A nanobody against co-chaperonin GroES

The target is GroES, the co-chaperonin that caps the GroEL protein-folding chamber.

Target sequence: MSDQATTLKIKPLGDRILVKREEEASTARGGIILPDTAKKKQDRAEVLALGTGKKDDKGQQLPFEVQVGNIVLIDKYSGQELTVEGEEYVIVQMSEVIAVLQ

Starting nanobody: QVQLQESGGGSVQAGGSLTLSCAASGYTFSNHAMGWFRQAPGKENEGVAAISAQLGYTTYADSVKGRFTISRDNAKDTVYLRMNSLKPEDTAIYYCASLVQFTLEEGDADYWGQGTQVTVSS

Co-folded model of the target and the binder:
């Protein structure tokens, strides 16, 4: 089994965006390392990639309401989760983004 | 306007270490993912490492994982590549790039630095 990291090649389609949730610290209360199953999903995420977009009824590209690098608020259980090389990502639609922070 | 300037290249023996720096100006550095790419003589440009804009998530090419570390300091508008355990195969011109997305694809680079030579002798 290769343990090499591969190049991240996730390209969202349509009005979807690729985000990665803020990670909860591995250290628990009192310094005990929490296992992954005890970590809670965060509602904040960084936008890593924008999808190909959607077009209006005149064929013109609709702009995204977020930019790569934004920190966004998303519902803890929204989106399609995926794991690539042990790292967890989420694909959400623009409508599933609640707010852009900052 | 937008400028990326690499530094820290040079010659080193195999097994050695170097740290590259890339100073950015002319745009809001903290809003952009950054990457390092390299081109060895006679070879295509390849992505080496990338780092996300705000939370600092990283990804690496398989050939450098465990030996190279990308980092950034958004207060200094600077991205770094610490290269350890260097091999002759790492000999290349290294380029800093500002990325429109968090990837190792050169097609996602908006702006490029001028490059810095790294030479690793056996």
């Amino acid at each position: 089994m290769s343990d090499q990291a591969t190049t991240l090649k996730i390209k969202p389609l349509g009005d979807r965006i690729l985000v990665k949730r803020e990670e909860e610290a591995s250290t628990a209360r009192g310094g005990i390392i929490l296992p992954d199953t005890a970590k809670k999903k965060q509602d904040r995420a960084e936008v890593l990639a924008l999808g190909t977009g959607k077009k209006d009824d005149k064929g013109q590209q609709l702009p995204f309401e977020v930019q790569v690098g934004n920190i966004v608020l998303i519902d803890k259980y929204s989106g399609q989760e995926l794991t690539v090389e042990g790292e967890e990502y989420v694909i959400v639609q623009m409508s599933e983004v609640i707010a852009v922070l900052q | 306007q937008v400028q990326l300037q690499e530094s820290g290249g040079g010659s080193v023996q195999a097994g050695g270490s170097l740290t590259l720096s890339c100073a950015a100006s002319g745009y809001t550095f903290s809003n952009h993912a950054m990457g390092w790419f390299r081109q060895a003589p006679g070879k295509e440009n390849e992505g080496v490492a990338a780092i996300s804009a705000q939370l600092g998530y990283t990804t690496y090419a398989d050939s450098v994982k465990g030996r190279f570390t990308i980092s950034r300091d958004n207060a200094k508008d600077t991205v770094y590549l610490r290269m350890n355990s260097l091999k002759p195969e790492d000999t290349a011109i290294y380029y800093c790039a500002s990325l429109v997305q968090f990837t190792l694809e050169e097609g996602d680079a908006d702006y490029w630095g001028q490059g810095t030579q790294v030479t690793v002798s056996s």

The site centers on a target strand carrying Glu46 and Leu48, with neighboring strands and loops, including the N-terminal segment. The nanobody's CDR2 loop gathers around target Glu46, while CDR3 lies against target Leu8 and Leu48. Numbering is sequential along each chain and follows no antibody scheme.

All structures and changes in binding here are computed from modelled interfaces, not measured. Each design is made from, and compared with, the best so far, called the baseline.

Design 1. S52H+D108T is predicted to weaken binding greatly. In the baseline, binder Ser52 hydrogen-bonds to target Glu46, while binder Asp108 has no stable contact. The variant cannot be placed reliably on the target. Histidine may be too bulky for the serine's place, though the two mutations are not tested apart.

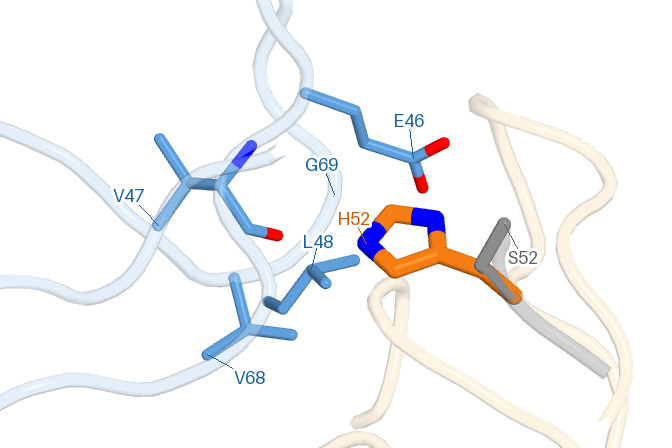
S52H, overlaid on the earlier pose, with the old side chain in gray, the new one in orange and target residues, including Glu46 and Leu48, in blue. These views use one predicted model apiece and draw its polar contacts as dashes; the text follows the consensus of the predictions, so the two can differ.

Design 2. L55M+Q101I scores far below the baseline. Binder Leu55 normally rests against target Glu22, Glu46 and Ile71, and binder Gln101 touches target Ala49 and hydrogen-bonds to the Leu50 backbone. No dependable complex emerges. Losing either leucine's shape or glutamine's polar group could be responsible.

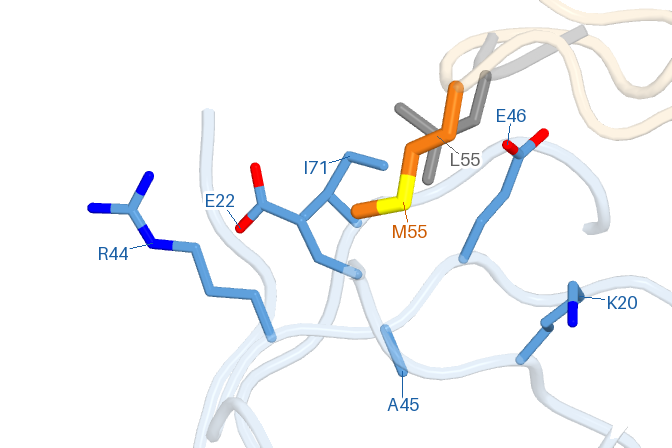
L55M beside target Glu22, Glu46 and Ile71.

Design 3. V100F+F102I is computed to be highly unfavorable. Binder Val100 only grazes target Val68, but binder Phe102 covers target Leu8 and Leu48 and pairs with the Leu48 backbone. The variant's position is uncertain; plausibly, isoleucine covers the leucines poorly or the new ring at 100 crowds the loop.

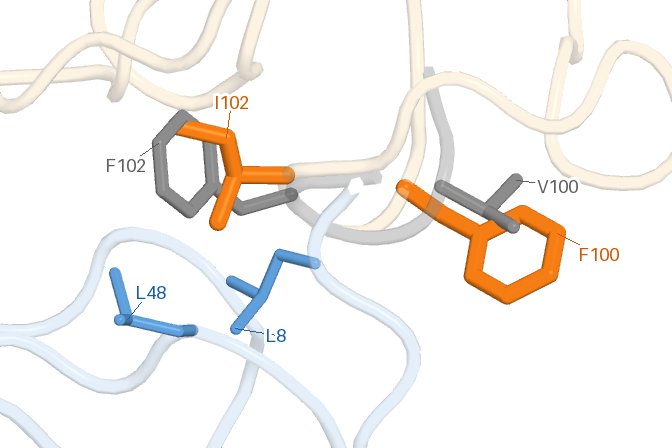
V100F+F102I, overlaid on the earlier pose, with target Leu8 and Leu48.

Design 4. Q54K is predicted to strengthen binding and becomes the baseline. Like glutamine, binder Lys54 makes a backbone hydrogen bond to target Glu46 and touches Ile71. It adds packing against Glu46 and a hydrogen bond to the target Gly69 backbone. These additions probably explain the gain, perhaps helped by positive charge near an acidic residue.

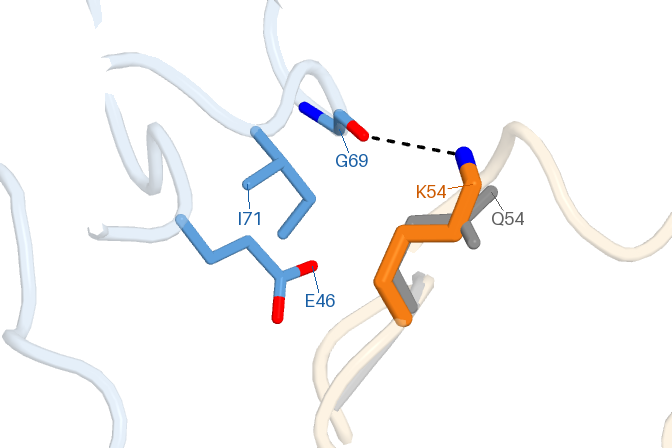
Q54K with target Glu46, Gly69 and Ile71.

Design 5. L55Q+L104V is expected to be a much weaker binder. It puts a polar amide where binder Leu55 meets target Ile71 and the flanking glutamates, and shortens binder Leu104, which lies against target Thr7. Lost nonpolar packing is a reasonable guess, but there is no trustworthy pose to confirm it.

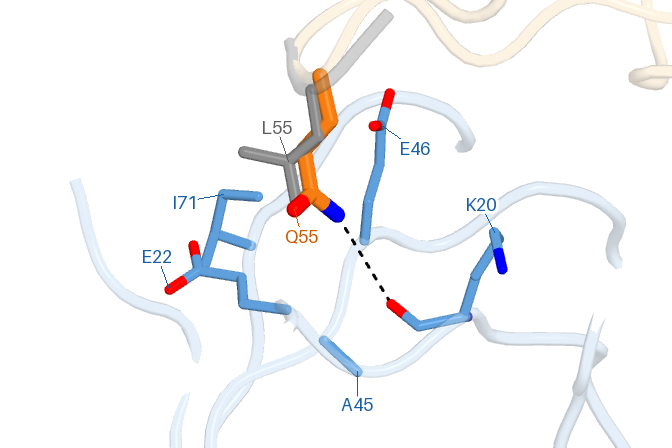
L55Q among target Glu22, Glu46 and Ile71.

Design 6. Y57F+T103S scores above the baseline, and both mutations are carried forward. Binder Phe57 keeps the ring against target Lys20 but gives up tyrosine's hydrogen bond to the target Arg21 backbone. Binder position 103 has no persistent contact before or after. The contacts do not explain the gain.

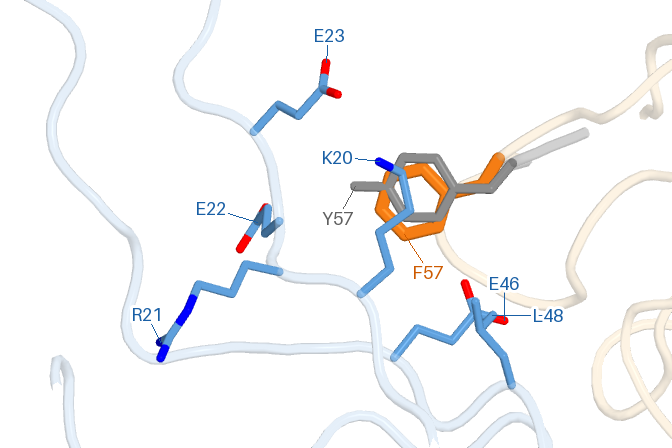
Y57F near target Lys20, Arg21 and Glu23.

Design 7. N31R+F102L is predicted to weaken binding sharply. Binder Arg31, like asparagine, merely brushes target Val68 and Gly69. Binder Leu102 retains the backbone pairing and still meets target Leu8 and Leu48. With the same partners present, the cause is unclear, although leucine may cover them less fully than a ring.

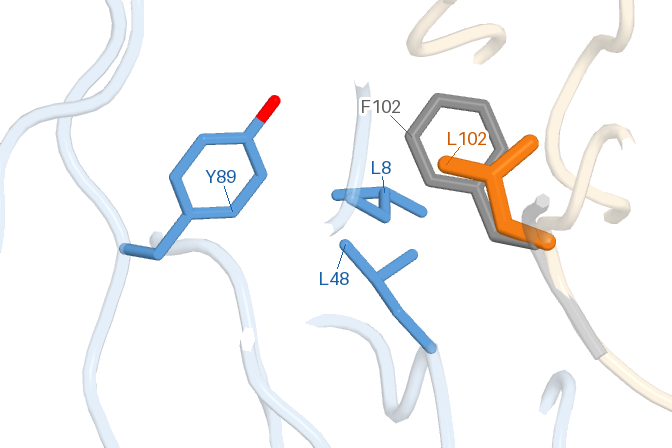
F102L with target Leu8, Leu48 and Tyr89.

Design 8. S52M+A53L is computed to be strongly unfavorable. Binder Ser52 and the backbone of Ala53 both hydrogen-bond to target Glu46 in the baseline, and the variant finds no reliable placement. Methionine removes the hydroxyl and both replacements add bulk, which may keep CDR2 from approaching the glutamate.

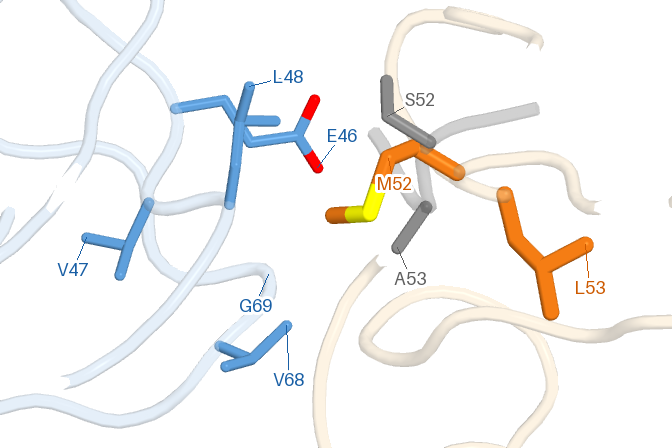
S52M+A53L beside target Glu46, Leu48 and Gly69.

Design 9. L55V+F57Y scores far below the baseline. Binder Tyr57 recovers its hydrogen bond to the target Arg21 backbone. Binder Val55 keeps its backbone bond to target Glu46 but loses the packing against Glu22, Glu46 and Ile71. Valine's shorter reach is the likelier cause, though restoring tyrosine may also contribute.

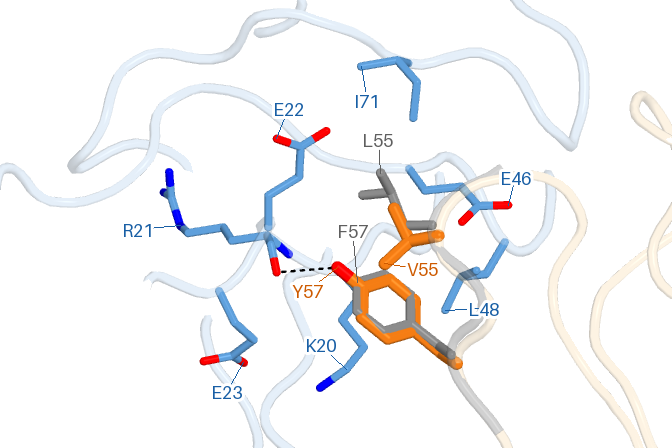
L55V+F57Y with target Arg21, Glu22, Glu46 and Ile71.

Design 10. F102Y scores about level with the baseline, which stays as it is. Binder Tyr102 preserves the contacts with target Leu8 and Leu48, including the backbone pairing. Elsewhere, binder Phe57 picks up target Glu23 and binder Asp62 picks up target Ala5, without net benefit. The added hydroxyl appears to be tolerated.

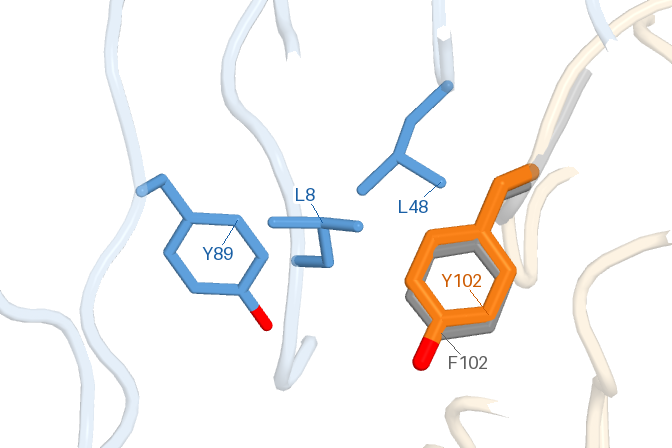
F102Y near target Leu8, Leu48 and Tyr89.

Design 11. F102W+L104F is expected to be a weaker binder. Binder Trp102 keeps phenylalanine's contacts and also reaches target Tyr89, while binder position 104 shifts from target Thr6, its partner in this baseline, to Thr7. The wider contact brings no predicted gain, possibly because the larger rings fit less comfortably.

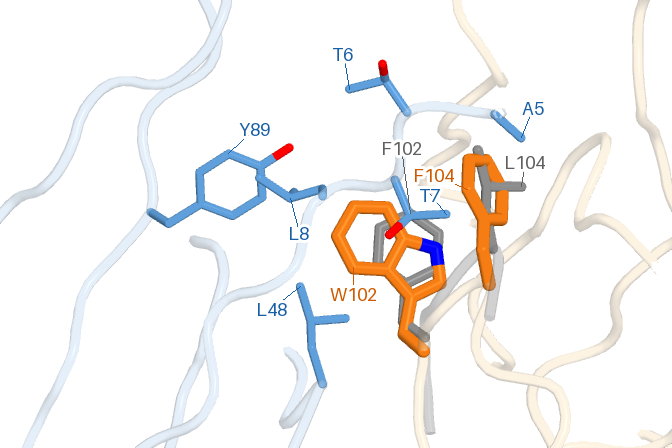
F102W+L104F with target Thr6, Thr7, Leu8, Leu48 and Tyr89.

Design 12. A33V+F102Y is computed to be favorable, and the pair enters the baseline. Binder Val33 lightly touches target Val68, where alanine has no lasting contact. Binder Tyr102 keeps its hold on the target leucines, and binder Phe57 again gains target Glu23. Since F102Y alone is neutral, the gain likely comes from valine, alone or together with tyrosine, perhaps by filling a small gap.

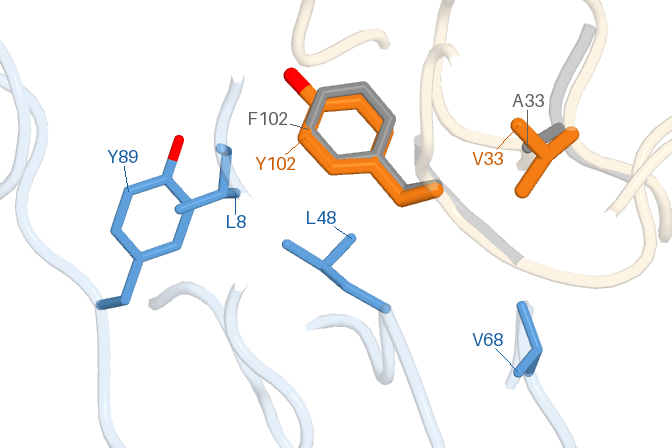
A33V+F102Y with target Leu8, Leu48 and Val68.

Design 13. V33E+K54S is predicted to weaken binding greatly. Binder Glu33 lies against target Val68 but brings negative charge close to target Glu46. Binder Ser54 keeps lysine's contacts without its positive charge, and binder Asp62 loses touch with target Thr6. Both mutations make the binder more negative near Glu46, so repulsion is a plausible explanation.

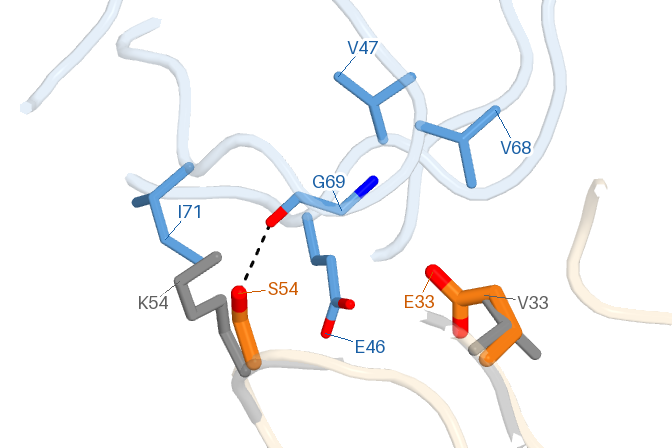
V33E+K54S beside target Glu46, Val68, Gly69 and Ile71.

Design 14. N31D+Y102L scores below the baseline. Binder position 31 still skims target Val68 and Gly69, and binder Leu102 keeps tyrosine's partners, but a salt bridge between binder Glu105 and target Lys9 disappears. As in design 7, a ring at 102 seems preferable, although position 31 also changes both times.

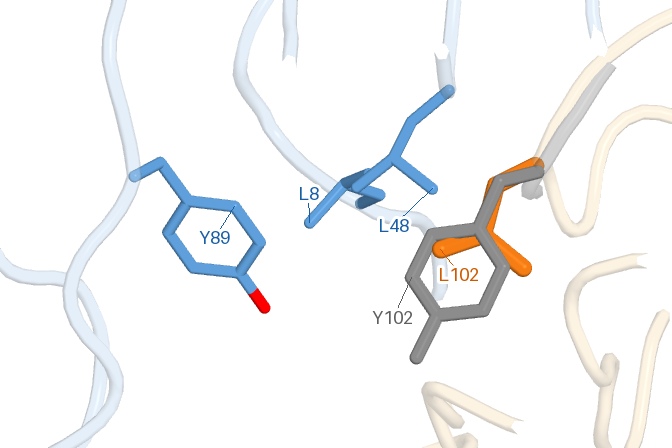
Y102L with target Leu8, Leu48 and Tyr89.

Design 15. A53S+F57R is expected to be a far weaker binder. In the baseline, binder Ala53 bonds through its backbone to target Glu46, and binder Phe57 lies across target Lys20 and Glu23. The variant has no convincing bound arrangement. Serine may disturb the loop, or flexible arginine may replace the flat ring poorly.

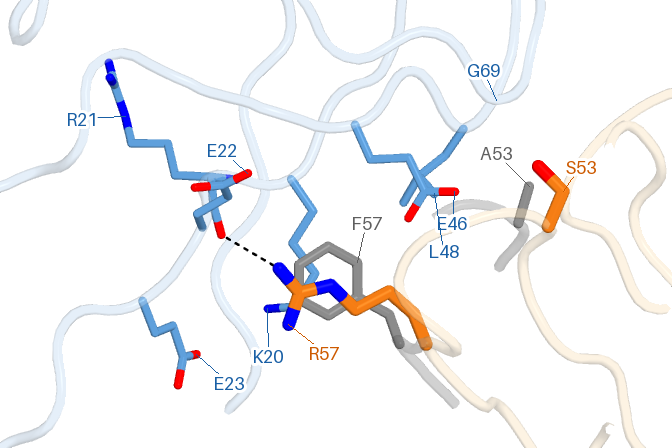
A53S+F57R near target Lys20, Glu23 and Glu46.

Design 16. S52M+Y102N is computed to be very unfavorable. It removes both the binder hydroxyl that bonds to target Glu46 and the ring covering target Leu8 and Leu48. The modelled complex is too uncertain to show new contacts, and either loss could account for the result.

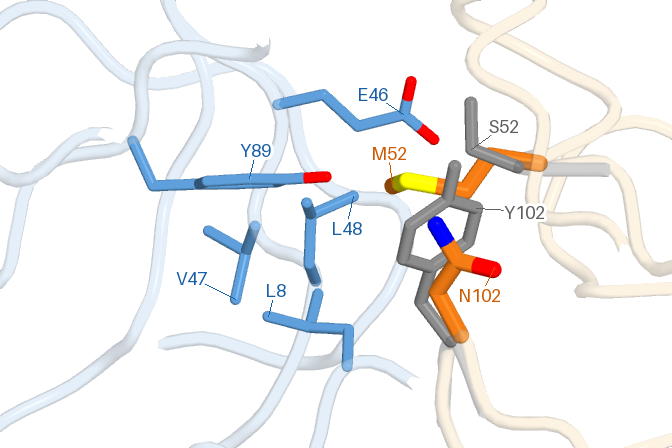
S52M+Y102N, overlaid on the earlier pose, with target Leu8, Glu46 and Leu48.

The best overall is design 12, which carries A33V+Q54K+Y57F+F102Y+T103S. It is predicted to bind far more strongly than the starting nanobody, and its interface is modelled with confidence.

Final nanobody: QVQLQESGGGSVQAGGSLTLSCAASGYTFSNHVMGWFRQAPGKENEGVAAISAKLGFTTYADSVKGRFTISRDNAKDTVYLRMNSLKPEDTAIYYCASLVQYSLEEGDADYWGQGTQVTVSS

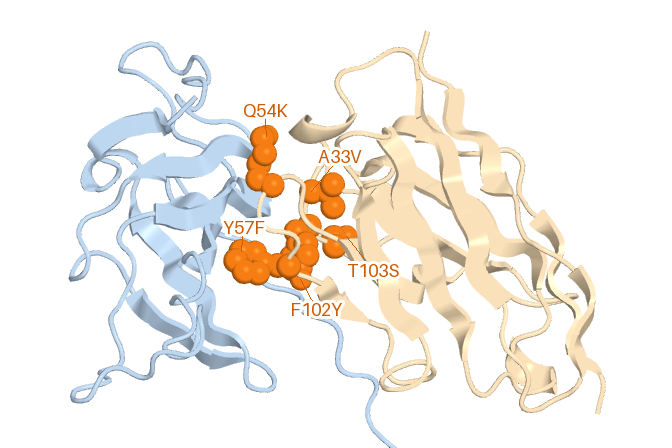
The final complex, with the target in pale blue, the binder in pale orange and side chains that differ from the start as orange spheres.

For this target, the predictions favor a CDR2 that fits closely around target Glu46: small Ser52 and Ala53 for hydrogen bonding, Lys54 reaching target Gly69, Leu55 against target Ile71, and Phe57 across target Lys20 and Glu23. In CDR3 they favor phenylalanine or tyrosine at 102, covering target Leu8 and Leu48 while the backbones pair, and in CDR1 a modest nonpolar valine at 33. Binder Gln101 and Leu104 add packing, and binder Glu105 and Lys65 form salt bridges with target Lys9 and Glu85, respectively.

The predictions argue against bulk at binder positions 52 and 53, replacing Leu55, removing the ring at 57 or 102, enlarging 102 and 104 together, and adding negative charge near target Glu46. These cautions rest on paired mutations, so each is less certain for a single position than the preference for Lys54.